The target is a Sel1 repeat family protein from a Candidatus Competibacteraceae bacterium.

Target sequence: MNAPRPAGLALLALIVTASCEAPEPAMMPVILPPAPEVQRQAETGEAAAQFALAQYHLGDKDPAVMLRWLRASACQGDPLAQVSLGVLYDAGDRVYQDRIEAYLWFSWAAQQGNSEAAQFAVDLKTAMADDERAFAETLLQDGWLAMLDCRTQ

Starting minibinder: MARRPENDALPPDERARAEHDDYVAAKAAMREAHGLAPLRPGPGLPGSDDLTLDERTEVRARLAR

Here is the predicted structure of the unmutated complex.
């Protein structure tokens, strides 16, 4: 009597039945894999596609891919990507905390009319060390694109 | 920090990591040159405390918008 063979068949049946259920989307957000077209659009420089691709990577333990796409989108002026970078660098979430960079991203989004970013920039100024605040404010006059690595070269 | 041509040959995920490491190094050098405190590792990096559950939830909520 070969007991292992019946167990193999049962395992296969359990796997098939488990894969038939889908989560209900109405109560919980679900991040679906990016469509192949979104990948191509991000690679050709479309800011909205770059931001969408970054959202698939929000949960990655290694933030590098997420940050690459967020930065590409944010450097093109996408205020949602800019706010996301500001939040990540202010919290230090999987990065070295950098309140200067966070302040620059929030300030850029605020200049484009994003009121949430404006409030974040105000709050961050009170939390920053005096020398960091002074330096960030000089960068806002000129040089912030180089600081944020938004040059294409 | 100048762009490194050898990074262009890396697979996409490894290229992203190498670019991020170069960016961190460039920021560290810039802060030192200006007499600013070094960058501090944040939650999820070695040498830092993790965010609390409530803090992670708030960060994730901000990012999902």
């Amino acid at each position: 009597m070969n007991a292992p063979r019946p167990a193999g068949l049962a395992l296969l049946a359990l796997i098939v039945t488990a894969s038939c259920e889908a989560p209900e989307p109405a109560m919980m957000p679900v991040i679906l894999p990016p469509a192949p077209e979104v990948q191509r659009q991000a690679e050709t420089g479309e800011a909205a596609a770059q931001f969408a691709l970054a959202q698939y990577h929000l949960g990655d333990k290694d933030p590098a891919v997420m940050l690459r796409w967020l930065r590409a989108s944010a450097c093109q002026g996408d205020p949602l990507a800019q706010v996301s970078l500001g939040v990540l660098y202010d919290a230090g979430d999987r990065v070295y905390q950098d309140r200067i960079e966070a302040y620059l991203w929030f300030s850029w989004a605020a200049q484009q009319g994003n009121s949430e970013a404006a409030q974040f920039a105000v709050d961050l100024k009170t939390a920053m060390a005096d020398d960091e605040r002074a330096f960030a404010e000089t960068l806002l006059q000129d040089g912030w694109l180089a600081m944020l690595d938004c040059r294409t070269q | 920090m100048a762009r490194r041509p050898e990074n262009d040959a890396l697979p996409p995920d490894e290229r992203a990591r190498a670019e991020h490491d170069d960016y961190v190094a460039a920021k560290a050098a810039m802060r030192e040159a200006h007499g600013l405190a070094p960058l501090r590792p944040g939650p999820g990096l070695p040498g830092s405390d993790d965010l609390t559950l409530d803090e992670r939830t708030e960060v994730r909520a901000r990012l999902a918008r």

Every structure and binding outcome here was computed, not measured.

## Mutant 1: Y23R

Binder Y23 hydrogen-bonded to target R71, E101 and the M147 backbone, and lay against L148 and D149. Per the model, binding moved neither up nor down. Arginine gained a salt bridge to target D149 but lost the hydrogen bonds and sat beside positive R71, probably an even trade. The start remained the working design.

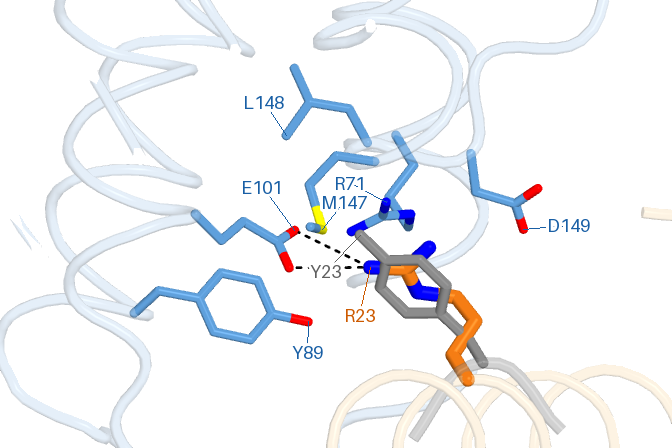
Y23R near target R71, E101 and D149, with the old side chain gray, the new one orange and target residues blue. Each close-up shows one of several predicted models, with close polar atoms joined by dashes; the text goes by what most predictions agree on, which may be fewer bonds.

## Mutant 2: M30Y

Binder M30 rested on target F135 and M147. The predicted grip neither tightened nor loosened. Tyrosine covered the same pair, so either large side chain seemed adequate. M30 stayed.

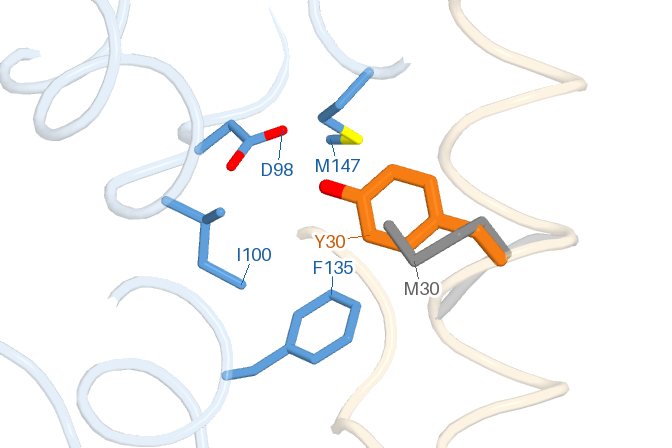
M30Y beside target F135 and M147.

## Mutant 3: K27E

Binder K27 formed salt bridges with target D98 and E101. The swap was expected to weaken the complex and was dropped. Glutamate reached target M147 but faced two acids, likely turning attraction into repulsion.

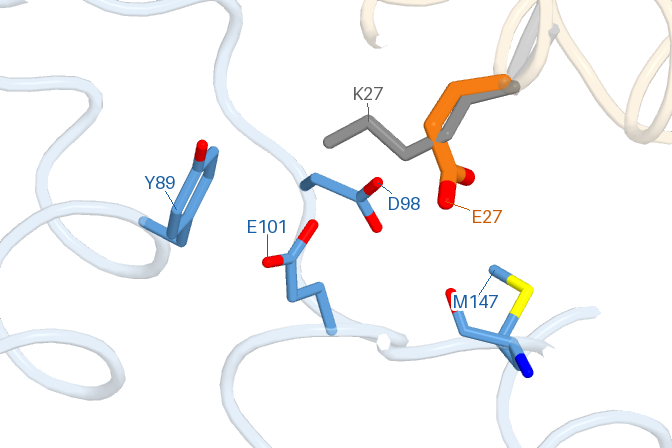
K27E with target D98, E101 and M147.

## Mutant 4: R40Q+R65E

Binder R40 made a backbone hydrogen bond with target Q97, and binder R65 paired with target E116. The changes left predicted binding as it was and were not kept. Q40 preserved the backbone bond, while E65 put acid beside acid, suggesting that the terminal salt bridge mattered little.

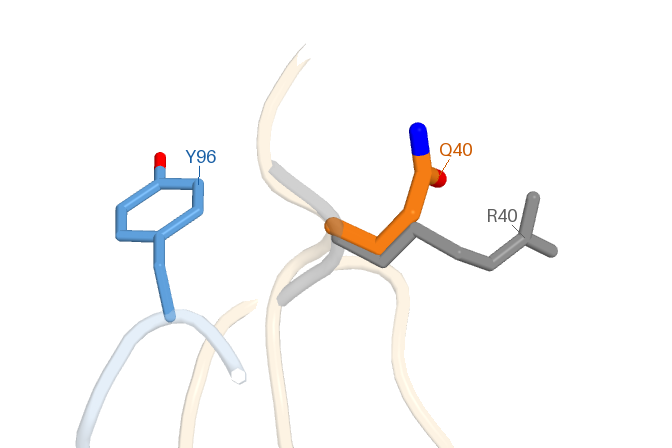
R40Q near target Y96.

## Mutant 5: R17L+L45I

Binder R17 bridged to target D62 and touched A64, while binder L45 lay along target R94, V95 and Y96. The modelled association was weaker than in the working design. I45 kept its neighbors but L17 retained only target A64, making the lost salt bridge the likelier cause.

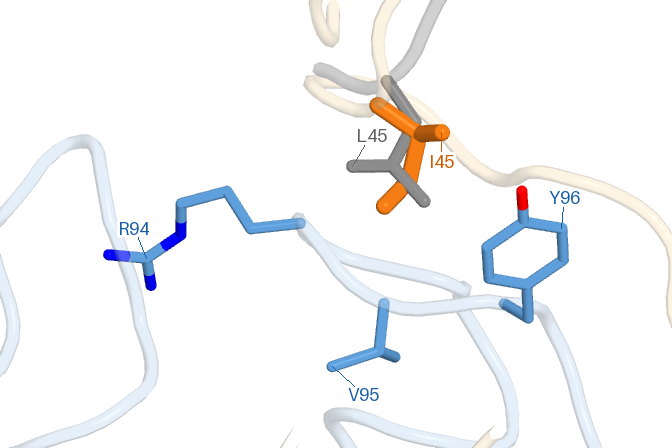
L45I against target R94, V95 and Y96.

## Mutant 6: R40Q+L63A

Binder R40 held the backbone of target Q97, and binder L63 contacted target L58, S84 and L88. Computed binding went up, and this became the working design.

Q40 kept its bond. A63 gave up target L58 but gained a backbone hydrogen bond to S84. Nearby, binder V59 reached target A91 and binder R60 formed a salt bridge with target D93. The smaller residue may have let helix 3 settle better, although L63A was never tested alone.

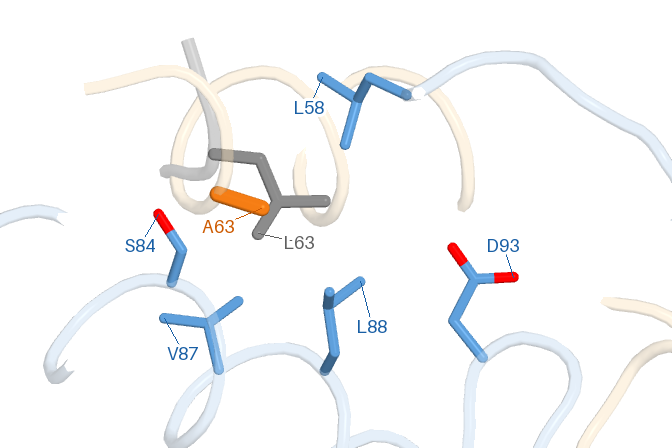
L63A among target L58, S84 and L88.

## Mutant 7: H34N+Q40P

Binder H34 leaned on target F135, and binder Q40 bonded to the target Q97 backbone. The predicted hold loosened sharply, so both changes were discarded. N34 still met F135, but P40 lost the backbone bond, and binder P43 and L45 let go of target R94. Proline has no amide hydrogen and restricts the backbone, which plausibly disrupted the loop.

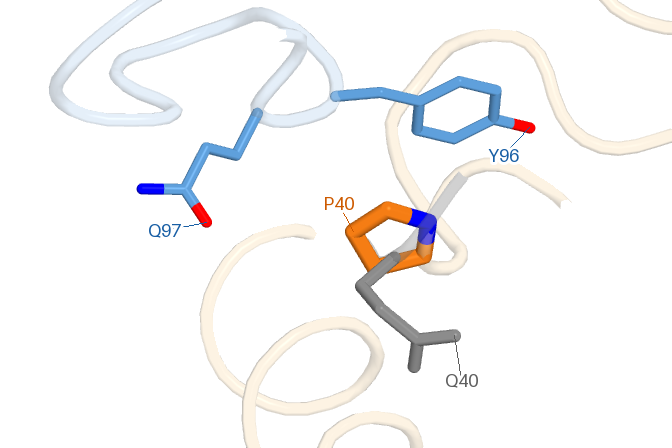
Q40P beside target Y96 and Q97.

## Mutant 8: T57I

Binder T57, in helix 3, had no consistent contact with the target. The change was expected to strengthen the complex and joined the working design.

The pose shifted, placing I57 against target V83, S84 and F120, and binder L53 against target F51. The binder's loop traded backbone bonds with target R94 and V95 for one between its G44 and target A91. The gain may have come from this overall reseating more than from isoleucine's own contacts.

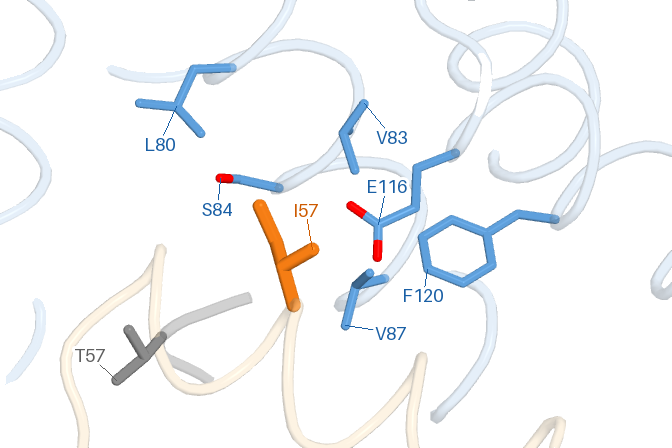
T57I near target V83, S84 and F120, with the old binder overlaid on the new pose.

## Mutant 9: Y23R+L53F+R60Y

Binder Y23 hydrogen-bonded to target R71, E101 and M147. Binder L53 now occupied a pocket of target F51, A54, Q55, L58, L70 and S84, while binder R60 touched target V87 and F120 and bridged to D90. The trio strengthened predicted binding and was carried forward.

R23 again paired with target D149. F53 kept the pocket contacts and added target M66. Y60 retained target V87 and F120, added F106 and hydrogen-bonded to D90. Since Y23R alone had been neutral earlier, better hydrophobic filling by one or both rings is the likely explanation.

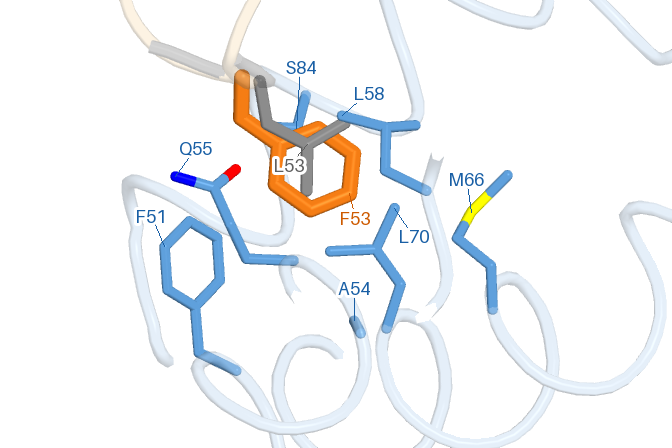
L53F among target F51, L58, M66 and L70.

## Mutant 10: L36Q+P41F+L45F

Binder L36 touched target D131, E132 and F135, binder P41 sat on target Y96, and binder L45 met target A91 and D93. The modelled complex was far weaker than the working design's. Q36 kept only target F135, F41 added V95, and F45 exchanged D93 for V87. Binder R31 also lost its bridge to target E132. Thinner packing at 36 or crowding by the rings could be responsible.

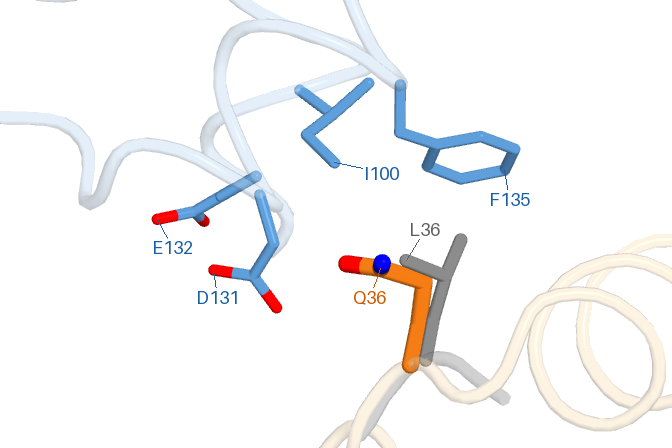
L36Q near target D131, E132 and F135.

## Mutant 11: R23A+L36A+R56L

Binder R23 and R56 formed salt bridges with target D149 and D93 respectively, and binder L36 covered target D131, E132 and F135. Per the model, binding fell, and the set was dropped. Both bridges vanished, leaving L56 on target L58, while A36 reached only F135. Any of these losses could have contributed.

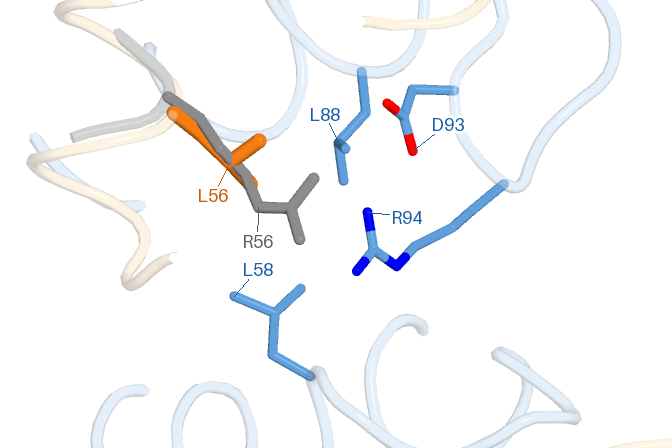
R56L with target L58, D93 and R94.

## Mutant 12: L36M

Here binder L36, against target D131, E132 and F135, was changed alone. The predicted grip held steady, and leucine stayed. Methionine traded target E132 for I100, suggesting that a similarly sized hydrophobic chain could do the same job.

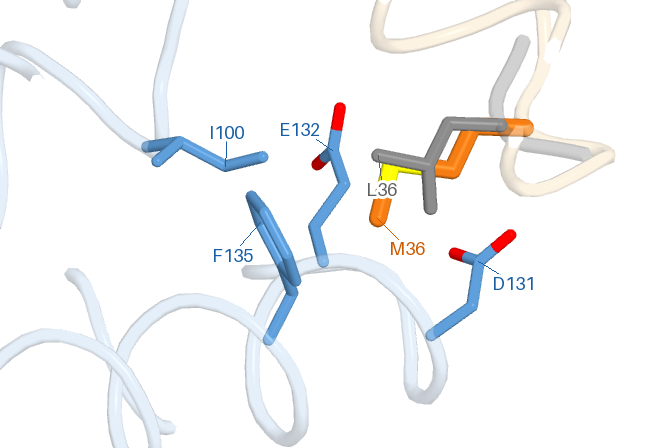
L36M among target I100, D131, E132 and F135.

## Mutant 13: F53H+I57V

Binder F53 filled the pocket around target F51, and binder I57 touched target V83 and F120. The pair was expected to weaken the complex greatly and was rejected. The pose shifted, with H53 moving out to target I31 and G59, V57 landing on target L58, and binder Y60 losing its bond to target D90. Polar histidine probably suited the greasy pocket poorly.

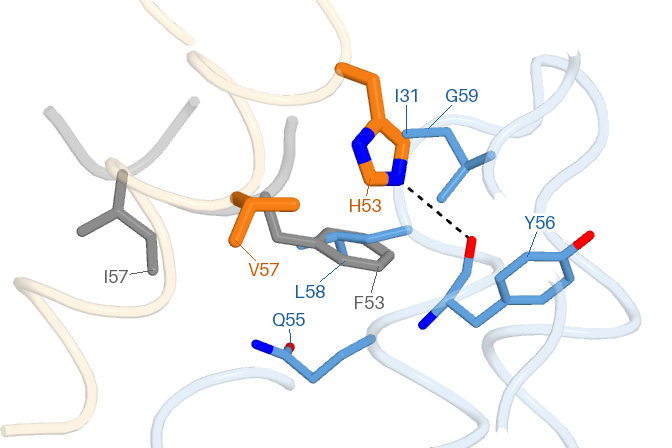
F53H+I57V near target I31, L58 and G59, with the old binder overlaid on the new pose.

## Mutant 14: R17N+G44H

Binder R17 paired with target D62, and binder G44 bonded to the target A91 backbone. The changes weakened predicted binding and were not kept. N17 only grazed target D62 and A64, and H44 made no lasting contact. Either the missing charge or the lost backbone bond could explain the decline.

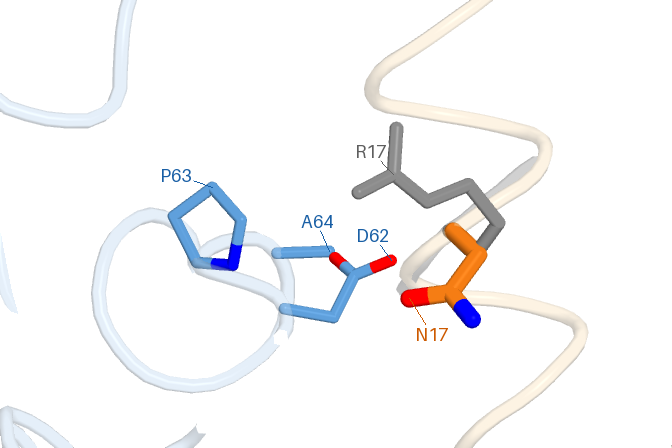
R17N beside target D62 and A64.

## Mutant 15: S48N+Y60I

Binder S48 just brushed target D93, while binder Y60 contacted target V87, D90, F106 and F120. Computed binding was far weaker than in the working design. N48 gained a hydrogen bond to D93, but I60 kept only V87. Isoleucine presumably lacked the reach for the target's aromatics, and it had no hydroxyl for D90.

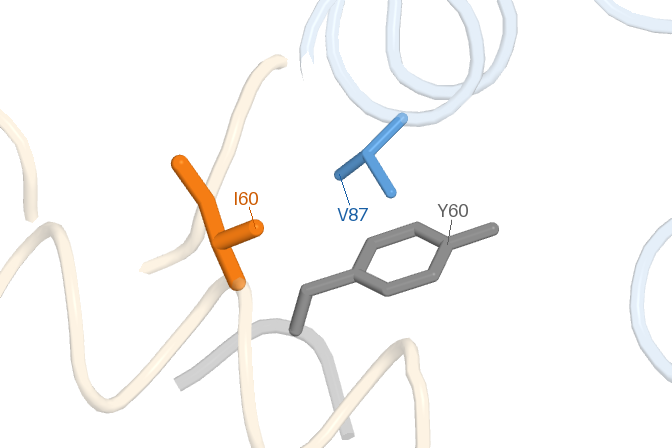
Y60I by target V87, with the old binder overlaid on the new pose.

## Mutant 16: I57S

Binder I57 lay against target V83 and F120. Per the model, binding stayed level, and I57 was retained. Serine scarcely reached either residue, so the contacts do not explain this result. With F53 and Y60 present, the helix may not have needed a large side chain here.

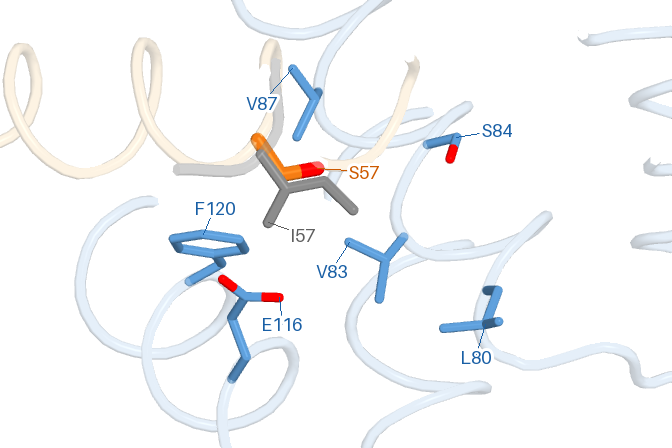
I57S near target V83 and F120.

## Mutant 17: R15V+P43N

Binder R15 sat near positive target R68, and binder P43 skimmed target A91 and Q97. The predicted hold was no tighter or looser, so the working design stood. V15 removed the like-charge pairing and N43 gained a backbone bond to A91, but apparently neither counted for much.

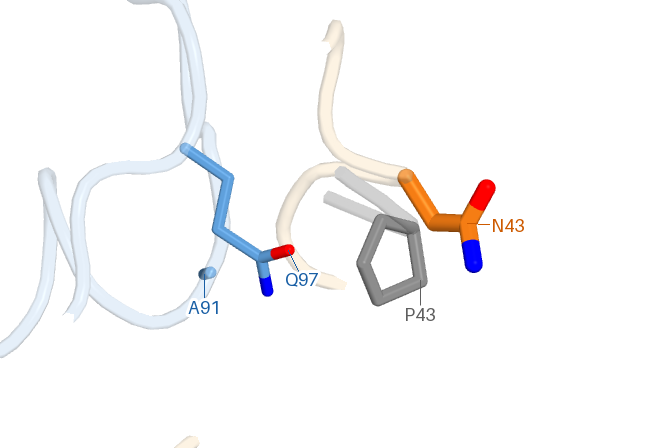
P43N near target A91 and Q97.

## Mutant 18: R17Y+G44A

Binder R17 bridged to target D62, and binder G44 held the target A91 backbone. This pair was expected to weaken the complex and was set aside. A44 kept its bond, though binder L45 lost target D93. Y17 lay on target D62 and A64 without a salt bridge. All three R17 replacements lost that bridge and fared worse, which implicates the charge, although each came with a second change.

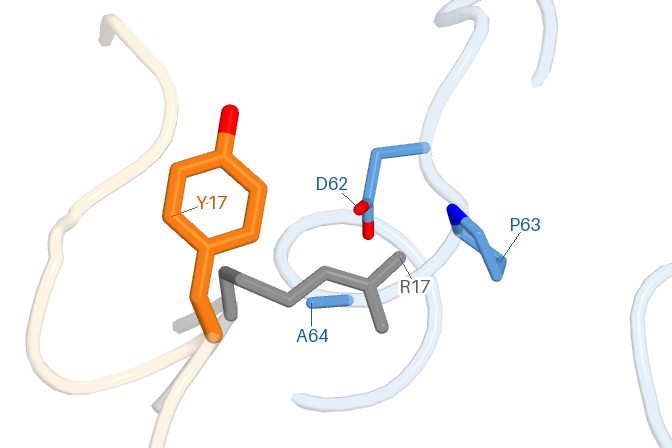
R17Y against target D62 and A64.

## Mutant 19: F53T

Binder F53 contacted target F51, A54, Q55, L58, M66, L70 and S84. The change greatly weakened predicted binding and was discarded. T53 left the pocket and only brushed target I31 and G59, while binder I57 and Y60 slid onto target L58. As a lone change, this was the clearest sign that a large hydrophobe at 53 anchored helix 3.

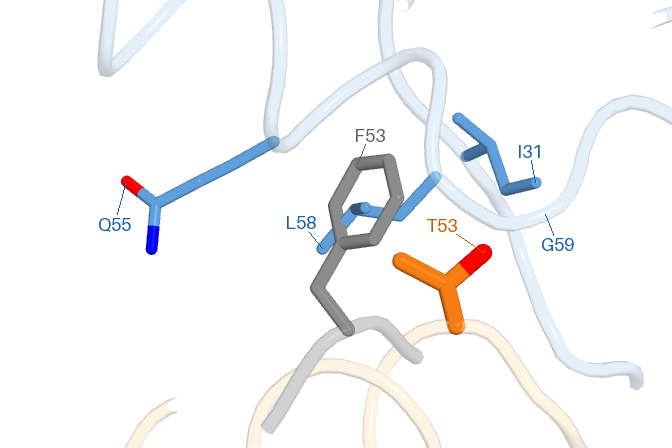
F53T near target I31, L58 and G59, with the old binder overlaid on the new pose.

## The best design

Mutant 9 was best overall, carrying Y23R+R40Q+L53F+T57I+R60Y+L63A. It was predicted to bind far better than the start, with a confidently modelled interface.

Final sequence: MARRPENDALPPDERARAEHDDRVAAKAAMREAHGLAPLQPGPGLPGSDDLTFDERIEVYARAAR

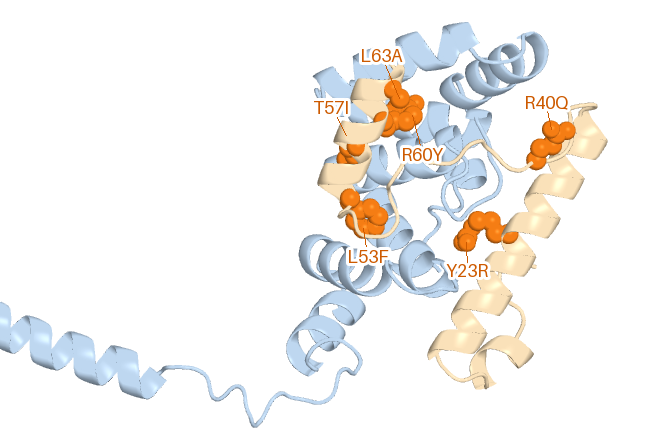
The final complex, with the target pale blue, the binder pale orange and changed side chains as orange spheres.

## What the target wants

The predictions favor two aromatic anchors on binder helix 3: phenylalanine at 53, in the pocket of target F51, L58, M66 and L70, and tyrosine at 60, spanning target V87, F106 and F120 while bonding to D90. Alanine at 63 accompanied an improvement, and position 57 tolerated serine once the anchors were present.

On binder helix 2, they favor positive charge at 27 for target D98 and E101, and probably at 17 for D62. Binder 23 accepted tyrosine or arginine. Around target F135, methionine or tyrosine served at binder 30, and leucine or methionine at 36. The loop did best with backbone bonds from binder 40 and 44 to target Q97 and A91.

The models argue against small or polar residues at binder 53 and an acid at 27. Less certainly, since these came in combinations, avoid isoleucine at 60, proline at 40, a neutral 17, and alanine or glutamine at 36.